# Mutating a nanobody against a Poribacteria sorting domain protein

The target is the secretion system C-terminal sorting domain-containing protein from Poribacteria bacterium.

Target sequence, possibly one domain of the protein: MGLFYERLLAQTQLLANYPNPFNSETWIPFKLAQDSIVTARIYDVTGKQIRIIELGHIAAGNYVESSKAIYWDGRTQDGEQVSSGTYFYQIEAGDYTETRKMVILK

Starting nanobody, numbered sequentially along the chain: QVQLVESGGGLVQAGGSLRLSCAASGRTSSDATMGWFRQAPGKEREIVGAILPQFDFTYYADSVRGRVTISRDYAQNTVYLQMNSLKPEDTAVYYCAALEDLRHLLYTAPENYDYWGQGTQVTVSS

The two are predicted to dock like this:
């Protein structure tokens, strides 16, 4: 992908999870342009929310490396392992919201 | 003001094929989710499938998986439902619908769709 001029401006951005596909765990990277309350939600293909990850109020910055990115262990809120298939992850950061697709292959 | 018009329904023998079309007029986002639903007599309206361009993803209900394909022609602002290997159980009124809220993942639930067509009857005889 090319580097775009407007992309040099700081802006909040949800990035692709890695690994993808994954079998047991994945990291969900994002960039945060300003201090925000950040929440990630995971949905199955029927639109059911299966997990919520609340980061609380966090500082602007890059949350890309595995030590900083959102971690998901492939489990529902009740701790059950999910099956192989397509899932969606959504971030909320202030007024910013973005949704991306991920794939589990076990 | 979006209008959706389905066409292509009719009577077909079991094992046959039909292609339904849904022509959209008015202002719809090219990223809007387009769903196909059906309602058989005495049953609730159920999803057949949906095309989600914002995720490069197409969903098909288990009852039709492998037998239907949804495609979209952006130049004609038309969505197609190709149905193959039709069964008498596929007899229903088929509706197309548009969901314009790009943050909405509840595309399998008909109550979340913003615009609906009037429907086209598909009858599969044995």

All structures and effects on binding described here are computed predictions, not measurements.

## Step 1: F57L

Upon F57L, the complex is predicted to form less readily. The nanobody's F57, in CDR2, rests against target V45, T86, F88 and K101, while the leucine variant cannot be placed reliably. Leucine is still hydrophobic, but probably covers this patch less well than a flat ring. The starting design remains the current lead.

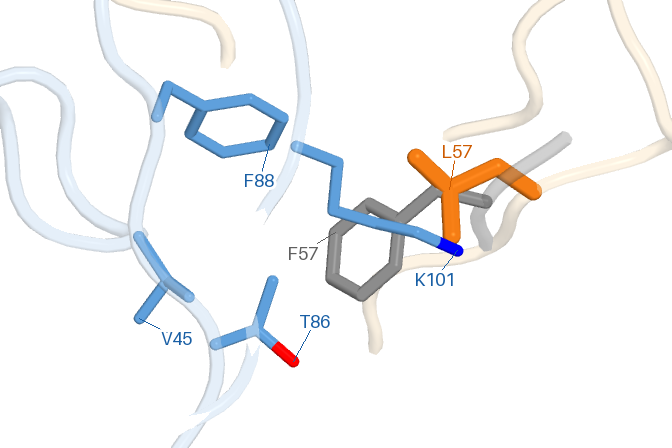
F57L overlaid on the earlier pose near V45, T86, F88 and K101, with the old side chain gray, the new one orange and target residues blue. These views use one predicted model apiece and draw its polar contacts as dashes; some don't hold up in repeat predictions, and the text doesn't count them.

## Step 2: F57T

If F57T is tested, it should come out behind the current lead. Again, no dependable binding arrangement emerges. Threonine is short and partly polar, so it is unlikely to span the gap from target V45 to F88. F57 stays.

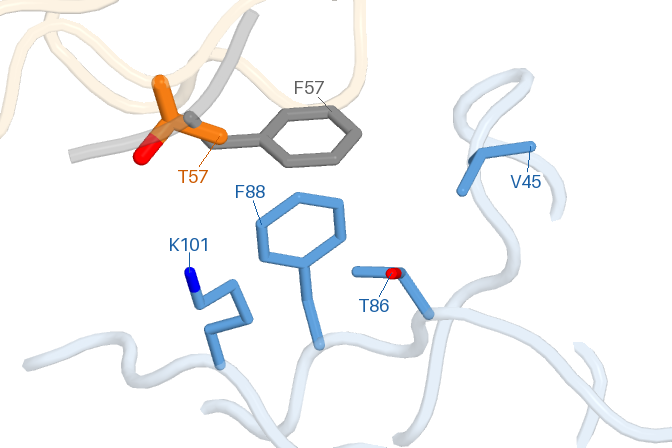
F57T overlaid on the earlier pose near target V45, T86, F88 and K101.

## Step 3: F55V

For F55V, predicted binding is higher. In CDR2, F55 lies against target F88 and T99, and its backbone hydrogen-bonds to K101. Valine keeps the first two contacts, adds target R100 and loses that bond.

Elsewhere, the nanobody's R103 gains a salt bridge to target E92 and a hydrogen bond to the D95 backbone, and its Y107 meets target T46. Its F57 loses touch with target K101, and its Y59 with target V45. The smaller side chain may let the loops settle more favorably. This variant becomes the current lead.

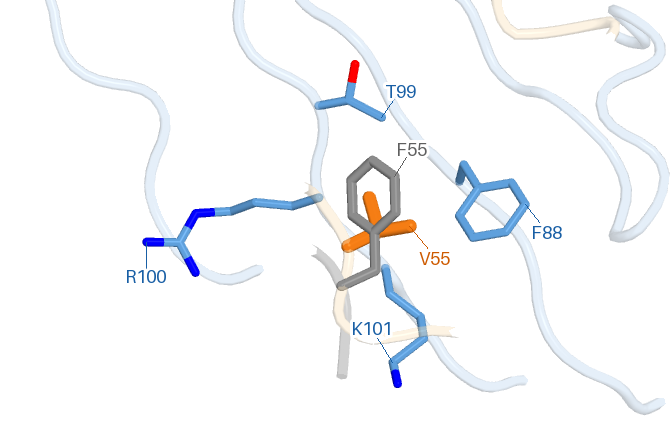
F55V with target F88, T99, R100 and K101.

## Step 4: L106F

Upon L106F, the modelled complex forms less readily. L106, in CDR3, only grazes the target loop of T46, G47 and K48. Phenylalanine sits against G47 and K48 and adds a hydrogen bond between its own backbone and that of G47. These closer contacts do not explain the decline, a reminder that more contact need not mean a better design. L106 is kept.

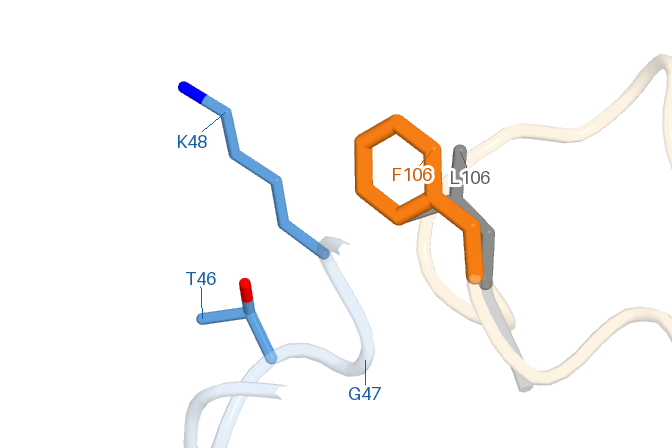
L106F with target T46, G47 and K48.

## Step 5: R103H

If R103H is tested, it should fall far behind the current lead. R103, in CDR3, pairs its charge with target E92, hydrogen-bonds to the D95 backbone and lies along T97. With histidine, the model finds no convincing fit. Histidine is shorter and mostly uncharged, so it probably cannot sustain those interactions. R103 stays.

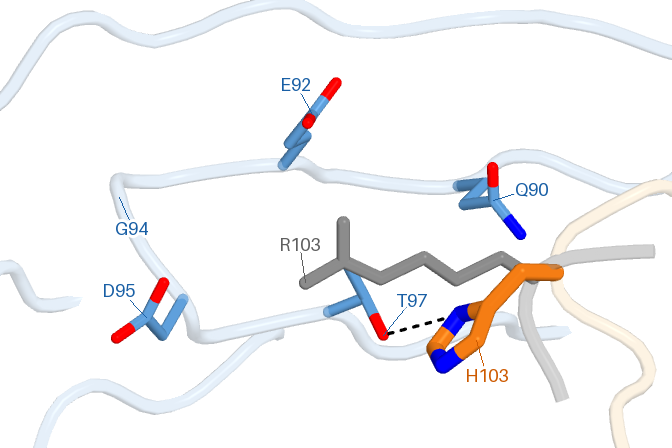
R103H with target Q90, E92, G94, D95 and T97.

## Step 6: V55T

For V55T, predicted binding is much lower. The nanobody's V55 nestles against target F88, T99 and R100, whereas the threonine variant has an uncertain placement. The two residues have almost the same shape, with a hydroxyl replacing a methyl. That suggests this spot needs a nonpolar surface as well as a compact one. V55 is retained.

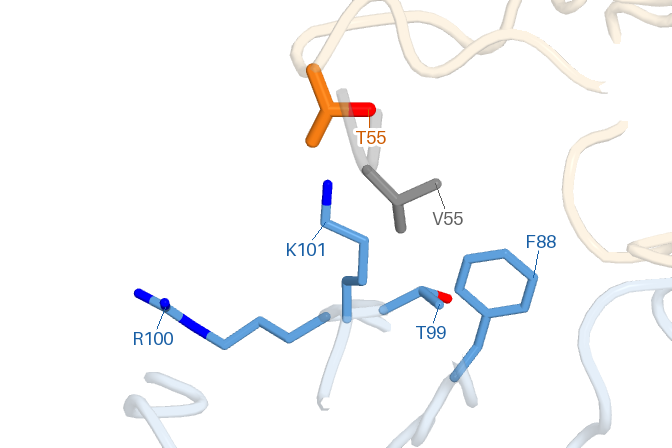
V55T overlaid on the earlier pose near target F88, T99, R100 and K101.

## Step 7: D56N

Upon D56N, the complex is expected to form far less readily. D56, in CDR2, hydrogen-bonds to target K101 through its backbone. Asparagine could do the same, yet the variant has no reliable docking, so that contact does not explain the loss. The negative charge may matter near the lysine, or aspartate may help shape the loop. D56 stays.

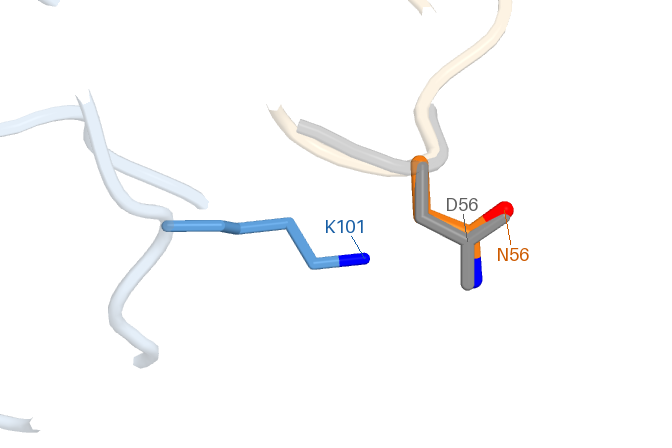
D56N with target K101.

## Step 8: R103L

If R103L is tested, it should trail the current lead by a wide margin. Leucine mimics some of arginine's hydrocarbon stem, but its side chain cannot bond to target E92 or the D95 backbone, and no trustworthy complex emerges. A greasy surface alone appears insufficient here. The mutation is dropped.

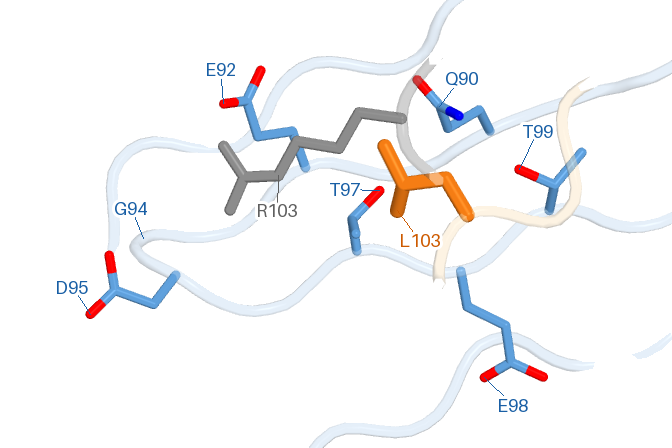
R103L overlaid on the earlier pose near target Q90, E92, G94, D95, T97, E98 and T99.

## Step 9: Y107I

For Y107I, computed binding is much lower. Y107, in CDR3, hydrogen-bonds to the backbone of target V45 and leans on T46 and G47. The isoleucine variant cannot be positioned with confidence. It lacks both the ring and the hydroxyl, and either loss could be responsible. Y107 stays.

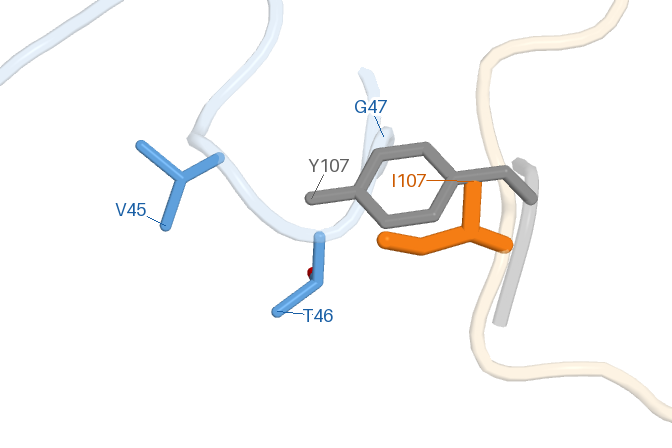
Y107I with target V45, T46 and G47.

## Step 10: T108A

Upon T108A, the complex is predicted to form far less readily, and its arrangement becomes uncertain. T108, in CDR3, only brushes target T46 in the current lead, which hardly accounts for so large an effect. In the starting design, however, it hydrogen-bonds to the T46 backbone, so its hydroxyl may matter more than one structure shows. T108 is kept.

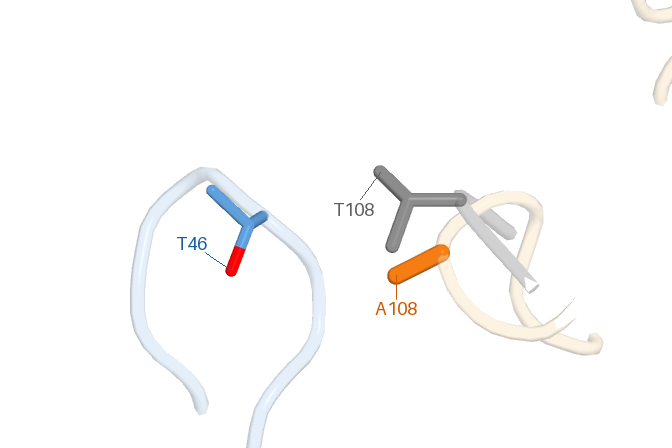
T108A overlaid on the earlier pose near target T46.

## Step 11: L106Y

If L106Y is tested, it should come out ahead of the current lead. Where leucine skims the target loop, tyrosine settles against G47 and K48 and forms a backbone-to-backbone hydrogen bond with G47. The nanobody's T108 regains its bond to the target T46 backbone, while its R103 loses the links to target E92 and D95.

Phenylalanine makes the same local contacts in step 4 with the opposite outcome, so the ring alone cannot be the reason. Tyrosine's hydroxyl may better suit a site beside a lysine, though no specific partner for it appears. The current lead now carries F55V and L106Y.

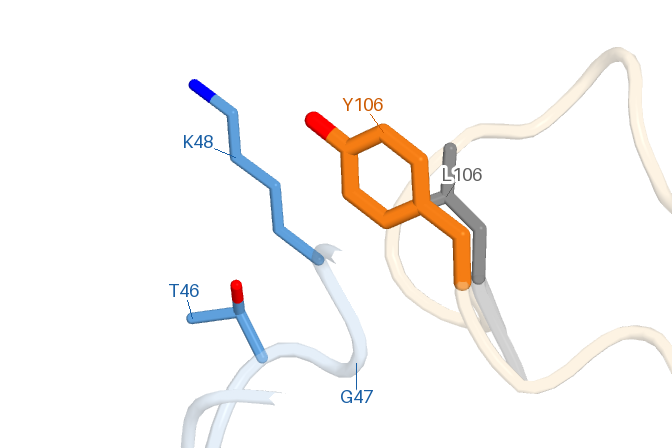
L106Y with target T46, G47 and K48.

## Step 12: R103T

For R103T, predicted binding is much lower. In the current lead, R103 lies along target T97. Threonine gives that up and makes only glancing contact with target Y43 and Q90. Arginine is favored even without its salt bridge, which suggests that its reach and charged tip matter beyond any single pairing. R103 stays.

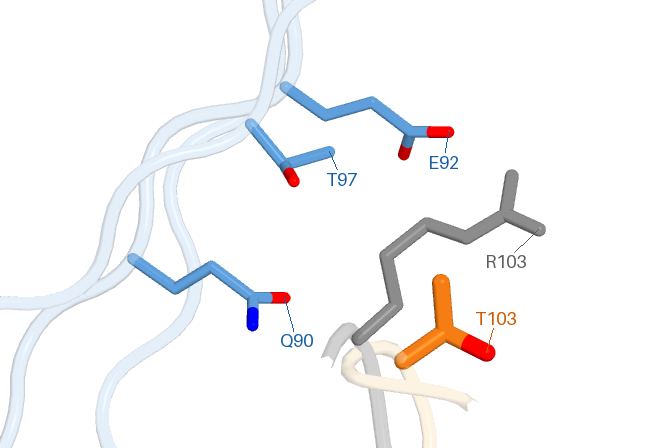
R103T with target Q90, E92 and T97.

## Step 13: Y107L

Upon Y107L, the modelled complex forms far less readily. Y107 now covers target V45, T46 and G47 and still bonds to the V45 backbone. Leucine, like isoleucine, yields no dependable placement. Both results suggest that an aliphatic side chain cannot replace a hydrogen-bonding ring along this loop. The mutation is dropped.

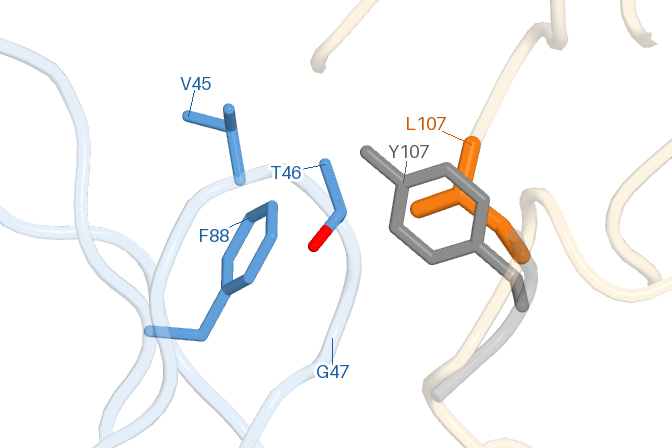
Y107L with target V45, T46, G47 and F88.

## Step 14: F57Q

If F57Q is tested, it should land far behind the current lead. F57 sits on target V45, T86 and F88, and the glutamine variant has no clear way of docking. Its flexible, polar side chain is probably a poor partner for this largely hydrophobic patch. Together with the leucine and threonine results, this points to a preference for the ring. F57 stays.

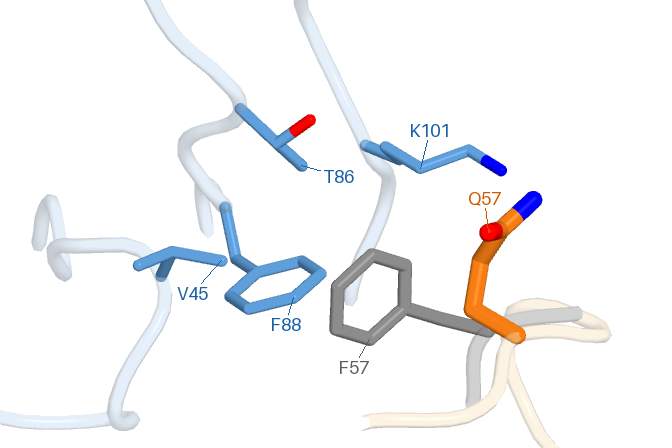
F57Q overlaid on the earlier pose near target V45, T86, F88 and K101.

## Step 15: L105M

For L105M, predicted binding is much higher. L105, in CDR3, fits against target Y43, F88 and T99, and methionine touches the same residues. The nanobody's F57 also recovers its contact with target K101.

With unchanged partners at position 105, the contacts alone do not explain the size of the gain. Methionine is unbranched and flexible, and its sulfur interacts well with aromatic rings, so it may fit more snugly against Y43 and F88. L105M joins the current lead.

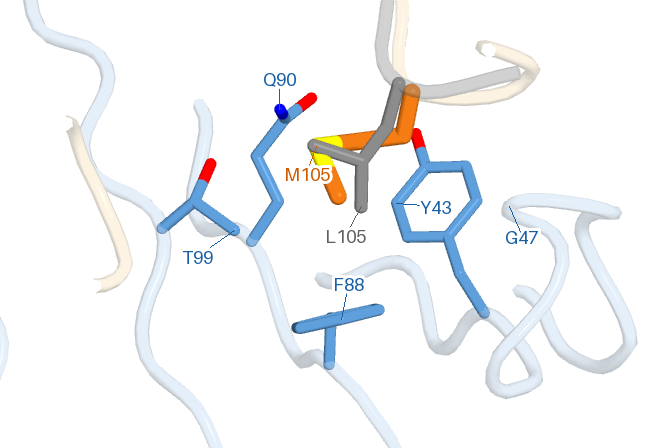
L105M with target Y43, G47, F88, Q90 and T99.

## Step 16: Q54V

Upon Q54V, the complex is expected to form less readily. At this CDR2 position, glutamine and valine both make only marginal contact with target T99. The nanobody's V55 even gains a backbone hydrogen bond to target K101, so the contacts leave the decline unexplained. A polar residue may simply suit the edge of the interface better. Q54 stays.

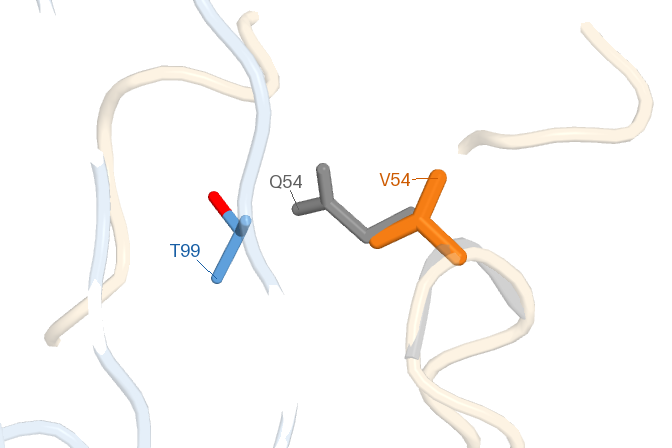
Q54V with target T99.

## Step 17: T108Y

If T108Y is tested, it should finish far behind the current lead. T108 rests on target T46 and hydrogen-bonds to its backbone, while the tyrosine variant cannot be placed reliably. Tyrosine has a hydroxyl too, but holds it much farther out on a bulky ring. Taken with the alanine result, this suggests a need for a hydroxyl on a short side chain. T108 is retained.

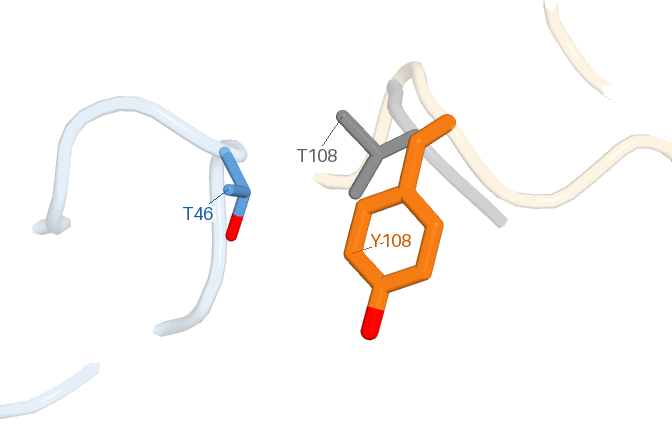
T108Y with target T46.

## Step 18: Y106L

For Y106L, computed binding is lower. Restoring leucine preserves contact with target G47 and K48 but loses the backbone hydrogen bond to G47. The backbone of the nanobody's R103 also loses a bond it has formed with target Q90. Tyrosine is thus still preferred with M105 present, perhaps because it helps position CDR3. Y106 stays.

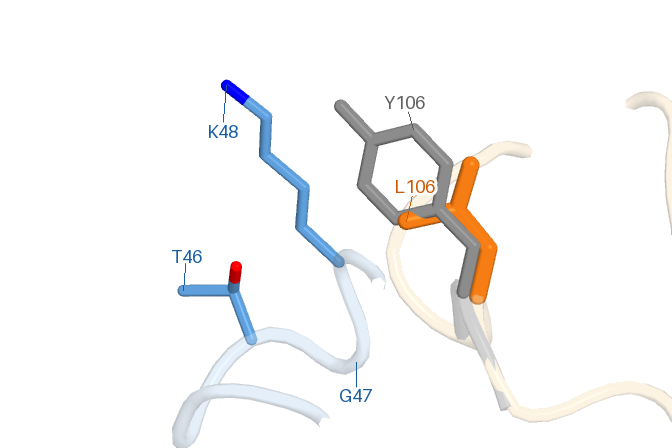
Y106L with target T46, G47 and K48.

## The final design: F55V, L105M and L106Y

The best design overall carries these three mutations. It is predicted to bind far better than the starting nanobody, and its interface is modelled with confidence.

Final sequence: QVQLVESGGGLVQAGGSLRLSCAASGRTSSDATMGWFRQAPGKEREIVGAILPQVDFTYYADSVRGRVTISRDYAQNTVYLQMNSLKPEDTAVYYCAALEDLRHMYYTAPENYDYWGQGTQVTVSS

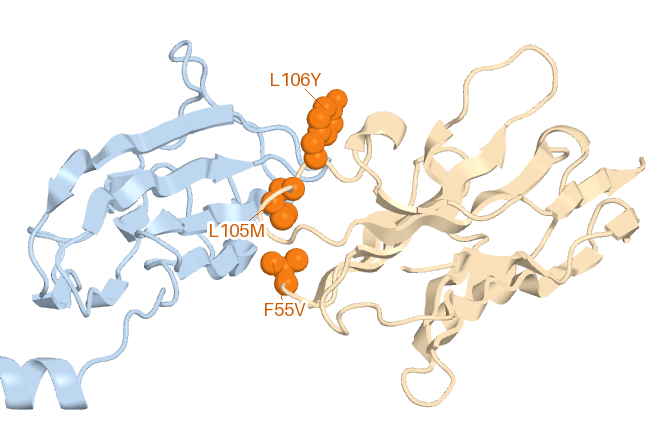
The whole final complex, with the target pale blue, the nanobody pale orange and the side chains that differ from the start as orange spheres.

## What this target wants from a binder

The predictions favor nonpolar side chains around target F88. From the nanobody, that means a compact valine at 55 against F88, T99 and R100, a phenylalanine at 57 across V45, T86, F88 and K101, and a flexible methionine at 105 against Y43, F88 and T99.

Along the target loop from V45 to K48, they favor the nanobody's Y106, Y107 and T108, all of which carry hydroxyls and bond to the target backbone, Y106 through its own backbone. They also favor the long, charged R103, which reaches target Q90, D95 and T97, along with the acidic D56 beside target K101 and the polar Q54 at the edge.

On the nanobody, the predictions argue against polar residues at 55 or 57, giving up the ring at 57 or 107, shortening 103 and neutralizing 56. They also disfavor phenylalanine or leucine at 106, valine at 54, and either removing the hydroxyl or adding a bulky ring at 108.